The target is a putative phosphoribosyl transferase from Eubacteriales.

Target sequence: MIFRNRAEAGRQLAEKLAGFIERDALVLAVPRGGVVIAAEIVRMLNLNIDLIIPRKIGAPHNPEVAIGAVTQDGTTLFEPRLIELLGISRGELEDRVAYELEEIRRRMTLYGAGRNIGKSGGRQLIVVDDGVATGYTMQAALRSARSYGPKELVLAIPVAPRDTLELLEKEVDRTVCLMVPEDFYAVGQFYENFEQTEDEEVMEIMRRFSDL

Starting minibinder sequence: SIKVEVDKKEEEGGIIKVKFKVLDKNGKDVTGKSVSELSAEIDKNKLEILIKYKIEDKDMNMRELKLHLKPPKIDKTTVEIVRDILDLLIKLYR

Predicted starting complex, target first:
Amino acid sequence: MIFRNRAEAGRQLAEKLAGFIERDALVLAVPRGGVVIAAEIVRMLNLNIDLIIPRKIGAPHNPEVAIGAVTQDGTTLFEPRLIELLGISRGELEDRVAYELEEIRRRMTLYGAGRNIGKSGGRQLIVVDDGVATGYTMQAALRSARSYGPKELVLAIPVAPRDTLELLEKEVDRTVCLMVPEDFYAVGQFYENFEQTEDEEVMEIMRRFSDL
Amino acid sequence: SIKVEVDKKEEEGGIIKVKFKVLDKNGKDVTGKSVSELSAEIDKNKLEILIKYKIEDKDMNMRELKLHLKPPKIDKTTVEIVRDILDLLIKLYR
């Protein structure tokens, strides 16, 4: 138990970022919890916000069983060996990806997102979440963020295990990670308060910061 | 990283029941920390496999997950294939 809540972790990240983040940088939050992190960063550094929405891809007959990840631009990551071992056809996989892309579009609309990310060229992009366990969704998000042509792609997260962090560092130009614990079982173990962030809170943060 | 290994297996009446454990990078058994109750039931007569496990999500809620497979065959490699599936599923979920 290290952080009191997501807002504290966001403030600590903002302090680390202040030394090199330029005034035109864009913070890309992974909803929902990453938006609370991002809110403190954009407030303290006077930056704009947008969302990047990776989603786990569920198996065709067991949607809670993850087989990959997809992000709003269609960037898709999956484990080819798992697809093979489960006997998932290309058509079934394509259907599952299309389903998740429609859900991503629905969430983008719900949260009023997507207005700033198209103007990413030549800017620093800072991708944030409240923590990363194995990294598939974040890896999909980072590859999607890279495709927008930023001057510098930065990963900023409060906590991740070392092997995950080493994987993600290959996808970005710079990494800020506050804690790299030896024993990592779940992101929530590093927060005193880790209540689920609700859609209404995400919508309020986006209304506050996405037009600045 | 963590690894899934076979703990026990029993076979009776064409049904193989397997229990699995989870080891950390040092070989320490960490079953029950965030992944627990890992099992499979392999029915050689029906060519069906039921995989079950419990896993803690990002918000620390326990989720019970089940996966039903209908492989074209069951042979001596099938238990290792199920172990491989579990190992990959746990890494993707977390």

All structures and binding outcomes here are computed predictions, and none has been measured.

Trial 1 changes the binder from K to Y at position 58 and D to Y at position 84, and scores below the start. In a binder loop, K58 forms salt bridges with target D129 and D130, whereas tyrosine offers D130 an uncharged hydrogen bond. On the binder helix, Y84 rests against target R81 and L85 but gives up the salt bridge to R81. Losing either charge could explain the drop, and neither mutation is kept.

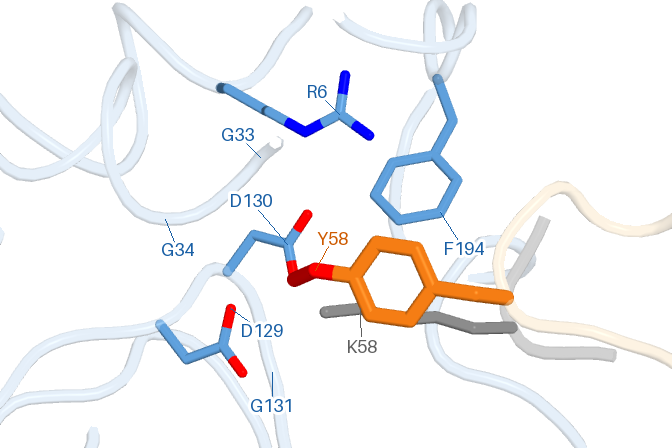
K to Y at position 58, with the old side chain gray, the new one orange and target residues, including D129, D130 and F194, blue. Here and below, any dashes link polar atoms that lie close in one sampled model; the description keeps to bonds found in a majority of the models.

Trial 2 combines D to Y at position 59 with R to N at position 94, and is predicted to bind better. The binder's D59 only grazes the target, while Y59 lies against target F194 and Q196, plausibly burying more surface beside this loop. At the binder's C terminus, N94 loses arginine's hydrogen bonds to the backbone of target F184 and Y185. The two effects cannot be separated, and both mutations go into the current lead.

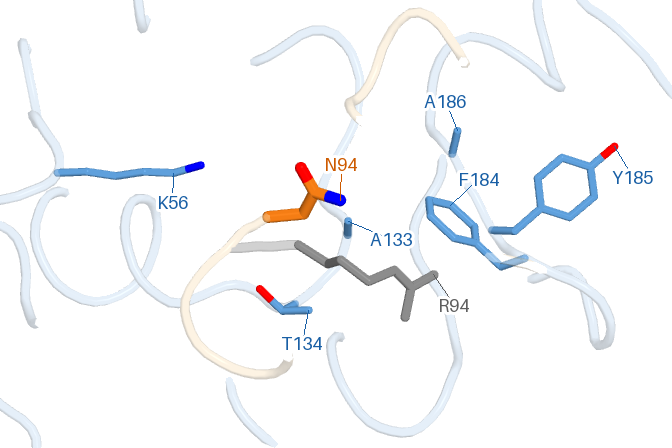
R to N at position 94, near target T134, F184 and Y185.

Trial 3, K to I at position 58, is predicted to be very damaging. The lysine pairs with target D130, touches V187 and F194, and makes a backbone hydrogen bond to G188. With isoleucine, the binder cannot be placed reliably on the target. A short, branched hydrocarbon presumably cannot stand in for a long chain with a charged tip, so K58 stays.

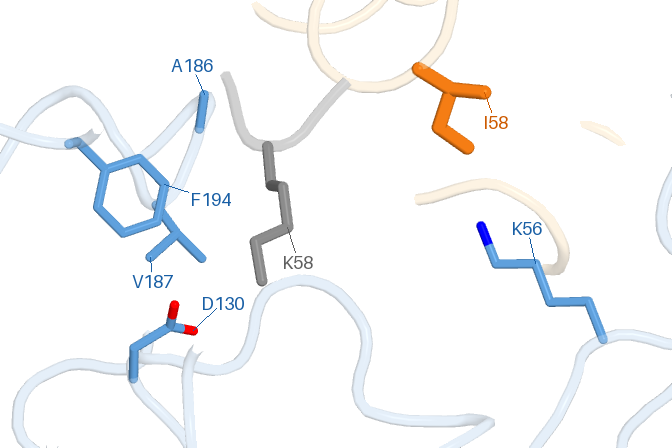
K to I at position 58, overlaid on the earlier pose beside target D130, V187 and F194.

Trial 4 makes D to E at position 84 and scores above the current lead. Glutamate preserves the salt bridge to target R81 and adds packing against R81 and L85. Its extra methylene probably lets it lie along the target helix while still pairing charges. E84 is carried forward.

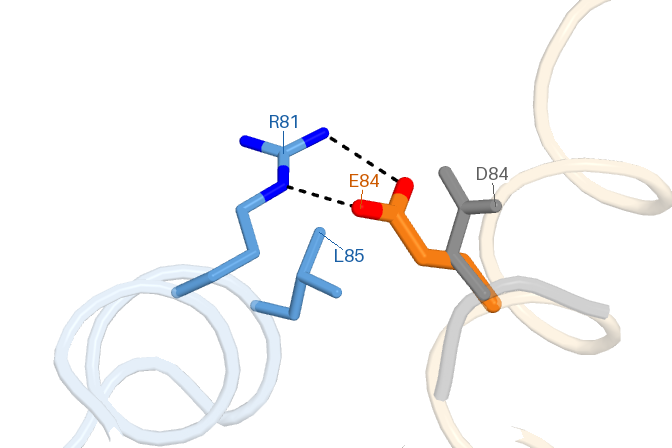
D to E at position 84, with target R81 and L85.

Trial 5 pairs Y to Q at position 59 with L to G at position 67. By the model, this variant is much less likely to bind, and it is dropped. Binder Q59 still meets target F194 but loses Q196, and G67 gives up leucine's packing against target N62 and V65. Glycine may also loosen the binder strand it sits in, although its share of the loss is not isolated.

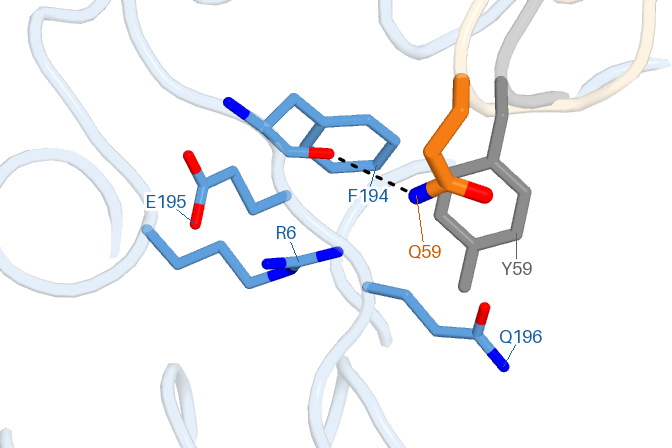
Y to Q at position 59, near target F194 and Q196.

Trial 6, L to K at position 65 plus L to N at position 92, is predicted to bind worse. On the binder strand, K65 trades packing against target E64 for a salt bridge to it. On the helix, L92 nestles among target A66, I67, E79 and Y136, while N92 keeps only Y136. A polar amide likely suits that largely nonpolar patch poorly. The current lead stands.

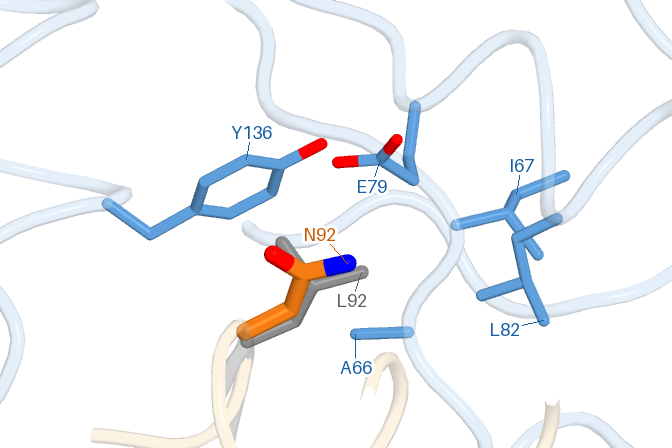
L to N at position 92, among target A66, I67, E79 and Y136.

Trial 7 introduces K to L at position 66 and L to Q at position 89, and scores far below the current lead. Binder position 66 has little contact either way. Binder L89 sits against target V65 and L82, and glutamine loses L82 while hydrogen bonding to the backbone of target A66. The whole binder shifts, and its K58 lets go of target D130, V187 and G188. Disturbing the helix's hydrophobic face may be the cause. Both mutations are discarded.

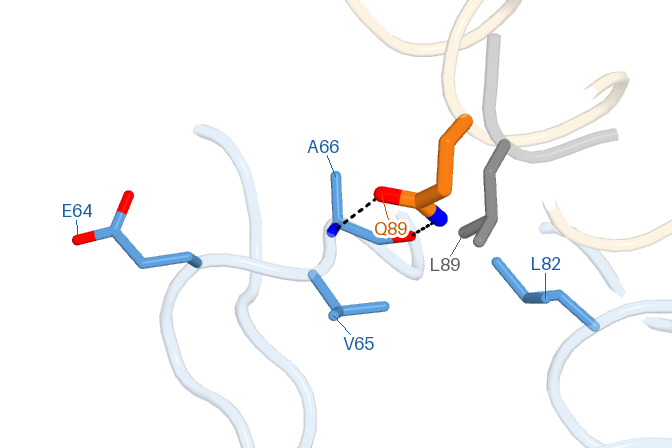
L to Q at position 89, with target V65, A66 and L82.

Trial 8, K to E at position 66, is predicted to be tolerated, with no clear change. The lysine only skims target N62 and V65, and the glutamate bonds to N62 through its own backbone, which needs no particular side chain. Charge seems to matter little here, and the current lead keeps K66.

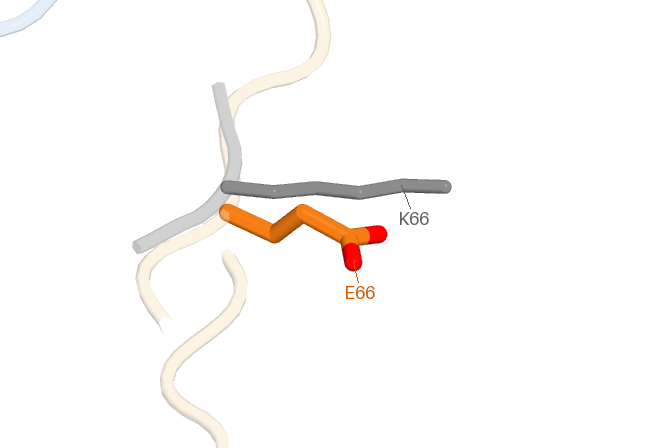
K to E at position 66, with no target residue near enough to draw.

Trial 9 takes K to L at position 58 together with L to V at position 88. It is predicted to bind much worse and is set aside. Binder L58 retains contact with target V187 and G188 but loses F194 and the D130 salt bridge. On the helix, the shorter V88 still touches target E79 and L82 but no longer R81. Both may contribute, and the result fits the earlier losses on replacing K58.

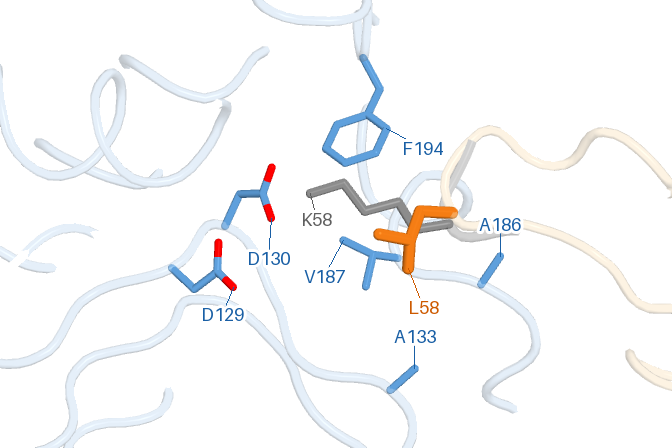
K to L at position 58, near target D130, V187 and F194.

Trial 10 is H to P at position 68, which scores far below the current lead and is not kept. The histidine hardly meets target N62, so the effect is probably indirect. Proline lacks a backbone NH and tends to distort strands. Consistent with that, binder residues 63 to 65 make new contacts with target N62 and E64, while binder K58 loses target D130 and V187.

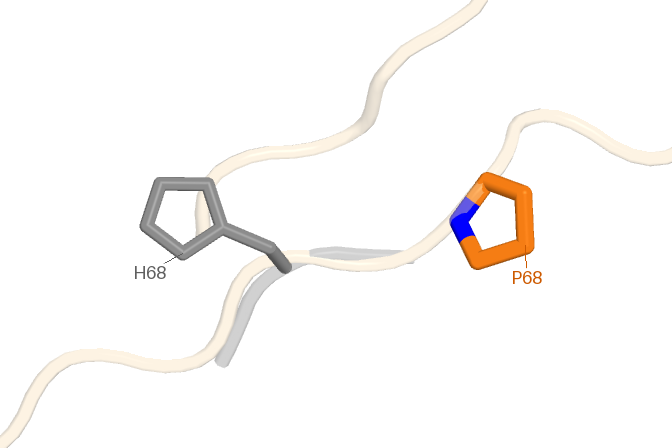
H to P at position 68, with the old binder overlaid on the new pose and no target residue close enough to show.

Trial 11 brings E to L at position 56 and I to K at position 81, a pair predicted to be advantageous. On a binder strand, E56 touches target A186, and leucine extends that contact to Y185. On the helix, K81 leans on target L85, which isoleucine only brushed. Added nonpolar contact at either site could explain the gain, even though binder K58 slips off target V187. Both mutations join the current lead.

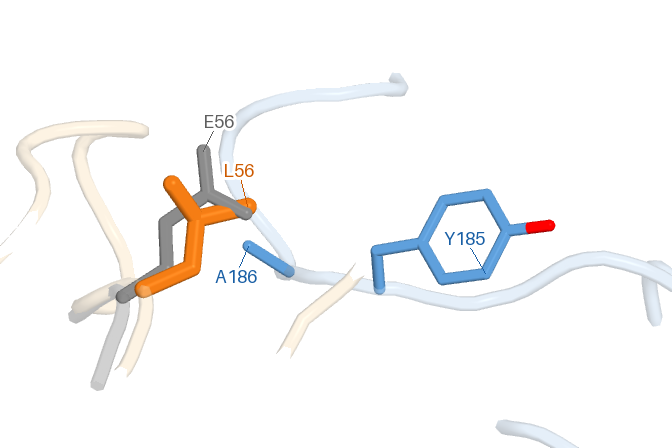
E to L at position 56, beside target Y185 and A186.

Trial 12, K to E at position 33 with N to D at position 94, scores about level with the current lead. Binder loop position 33 rests on target Y185 with either charge. Binder N94 bonds to target T134 through its backbone, and D94 spreads hydrogen bonds across T134, G135 and T137, while binder L92 loses target A66. The cost of stripping water from a carboxylate may cancel the new bonds. Neither mutation is adopted.

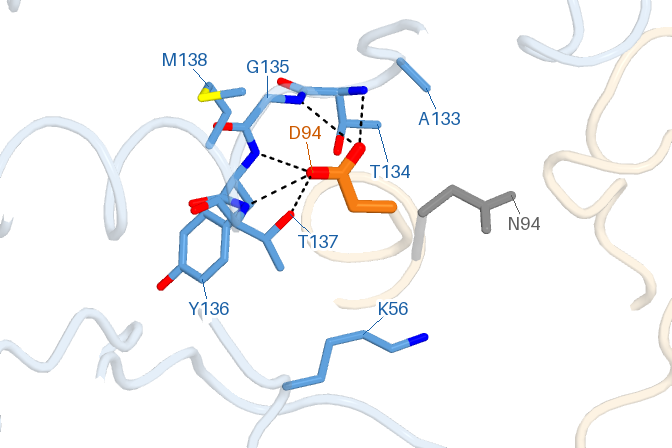
N to D at position 94, with target T134, G135 and T137.

Trial 13 makes Y to N at position 59 and Y to T at position 93. Predicted binding is about the same, so the current lead stays. Binder N59 holds target F194 and loses Q196, and loop position 93 makes only glancing contact before and after. Since Q59 lost the same contact in trial 5, the glycine at position 67 looks the likelier cause of that large drop.

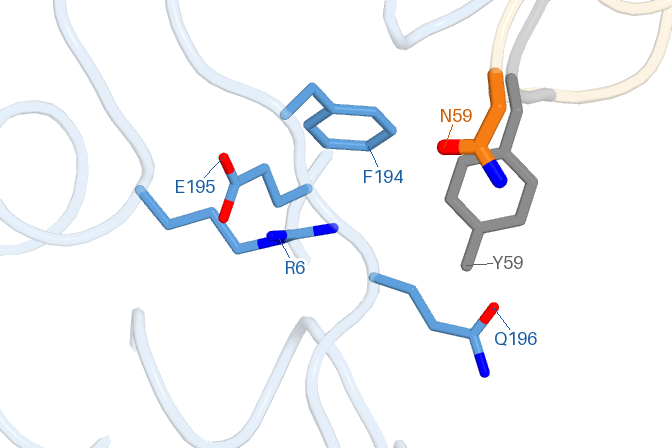
Y to N at position 59, near target F194 and Q196.

Trial 14, E to W at position 84, leaves the design less likely to bind, by the model. Tryptophan covers target E79, R81, L82 and L85 but cannot form the salt bridge to R81. Binder L88 also loses target R81, and binder L92 loses target E79. As with tyrosine in trial 1, aromatic bulk appears to be a poor exchange for the charge pair, and E84 remains.

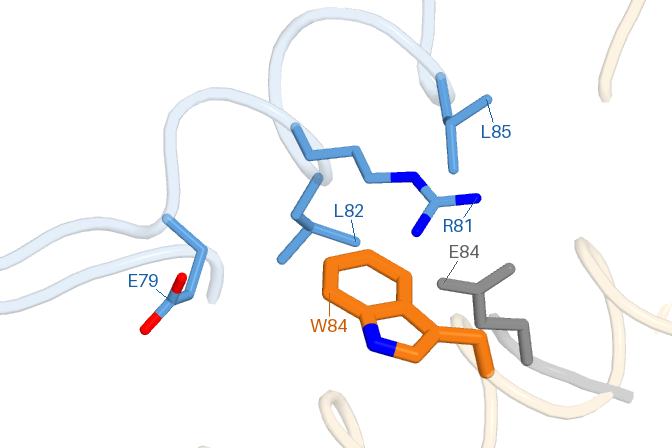
E to W at position 84, with target E79, R81, L82 and L85.

Trial 15 combines K to D at position 3 and D to K at position 87, and is predicted to be roughly neutral. Neither binder site, on a strand and the helix respectively, keeps up contact with the target in either form. Binder K91 gains a salt bridge to target E79 as binder L92 loses touch with it, and binder S34 bonds to the backbone of target Y185. These shifts bring no clear benefit, and the mutations are left out.

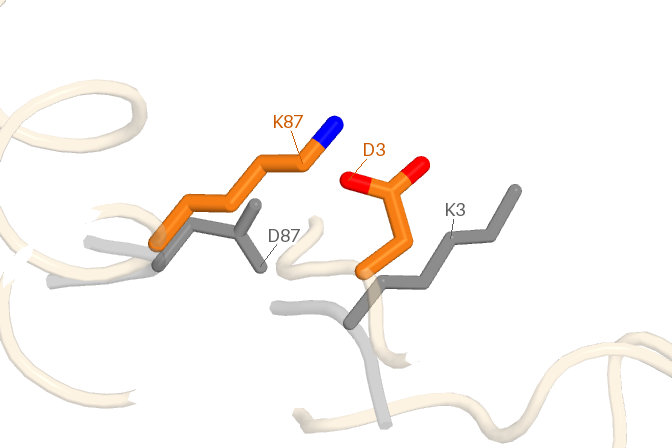
K to D at position 3 and D to K at position 87, with no target residue within drawing range.

Trial 16 changes S to K at position 1 and K to V at position 58, and scores far below the current lead. Beforehand, the backbone of binder S1 bonds to target D163, and binder K58 engages target D130, G188 and F194. The variant has no dependable modelled pose, so its contacts cannot be read. By analogy with isoleucine in trial 3, valine could be enough to explain the loss, though K1 may contribute.

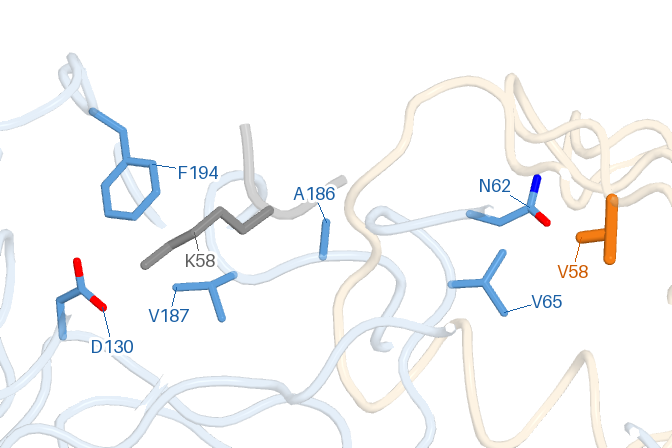
K to V at position 58, overlaid on the earlier pose near target D130, V187 and F194.

The best design overall comes from trial 11 and is predicted to bind far better than the start, with a confidently modelled interface. It carries L56, Y59, K81, E84 and N94.

Final sequence: SIKVEVDKKEEEGGIIKVKFKVLDKNGKDVTGKSVSELSAEIDKNKLEILIKYKILDKYMNMRELKLHLKPPKIDKTTVEKVREILDLLIKLYN

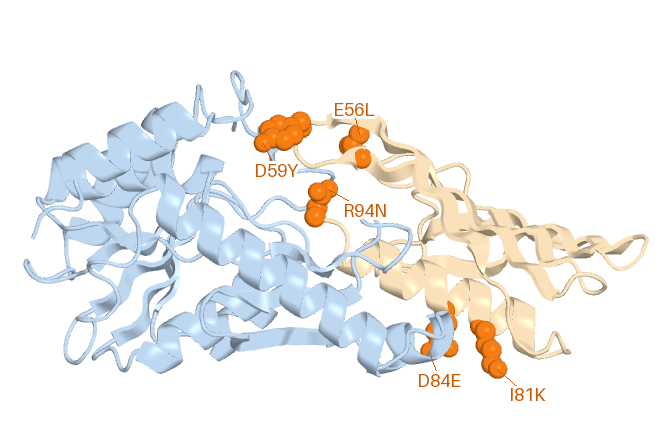
The final complex, with the target pale blue, the binder pale orange and side chains that differ from the start as orange spheres.

Against this target, the predictions most consistently favor lysine at binder position 58, paired with target D130 and lying against F194. They also favor an acid at position 84 facing target R81, with glutamate ahead of aspartate. Paired mutations suggest, less firmly, keeping leucines at 88, 89 and 92 against the target surface around V65, I67, L82 and Y136, and leucine at 67 beside target N62. Leucine at 56 on target Y185 and A186, tyrosine at 59 on target F194 and lysine at 81 on target L85 all belong to favored pairs, although position 59 also appears to accept asparagine.

The predictions disfavor hydrophobic replacements for K58, aromatics at 84 and proline at 68, and probably glycine at 67 and polar residues at 89 or 92. Charge reversals at binder positions 3, 33, 66 and 87 appear tolerated in the combinations tried, but bring no predicted gain.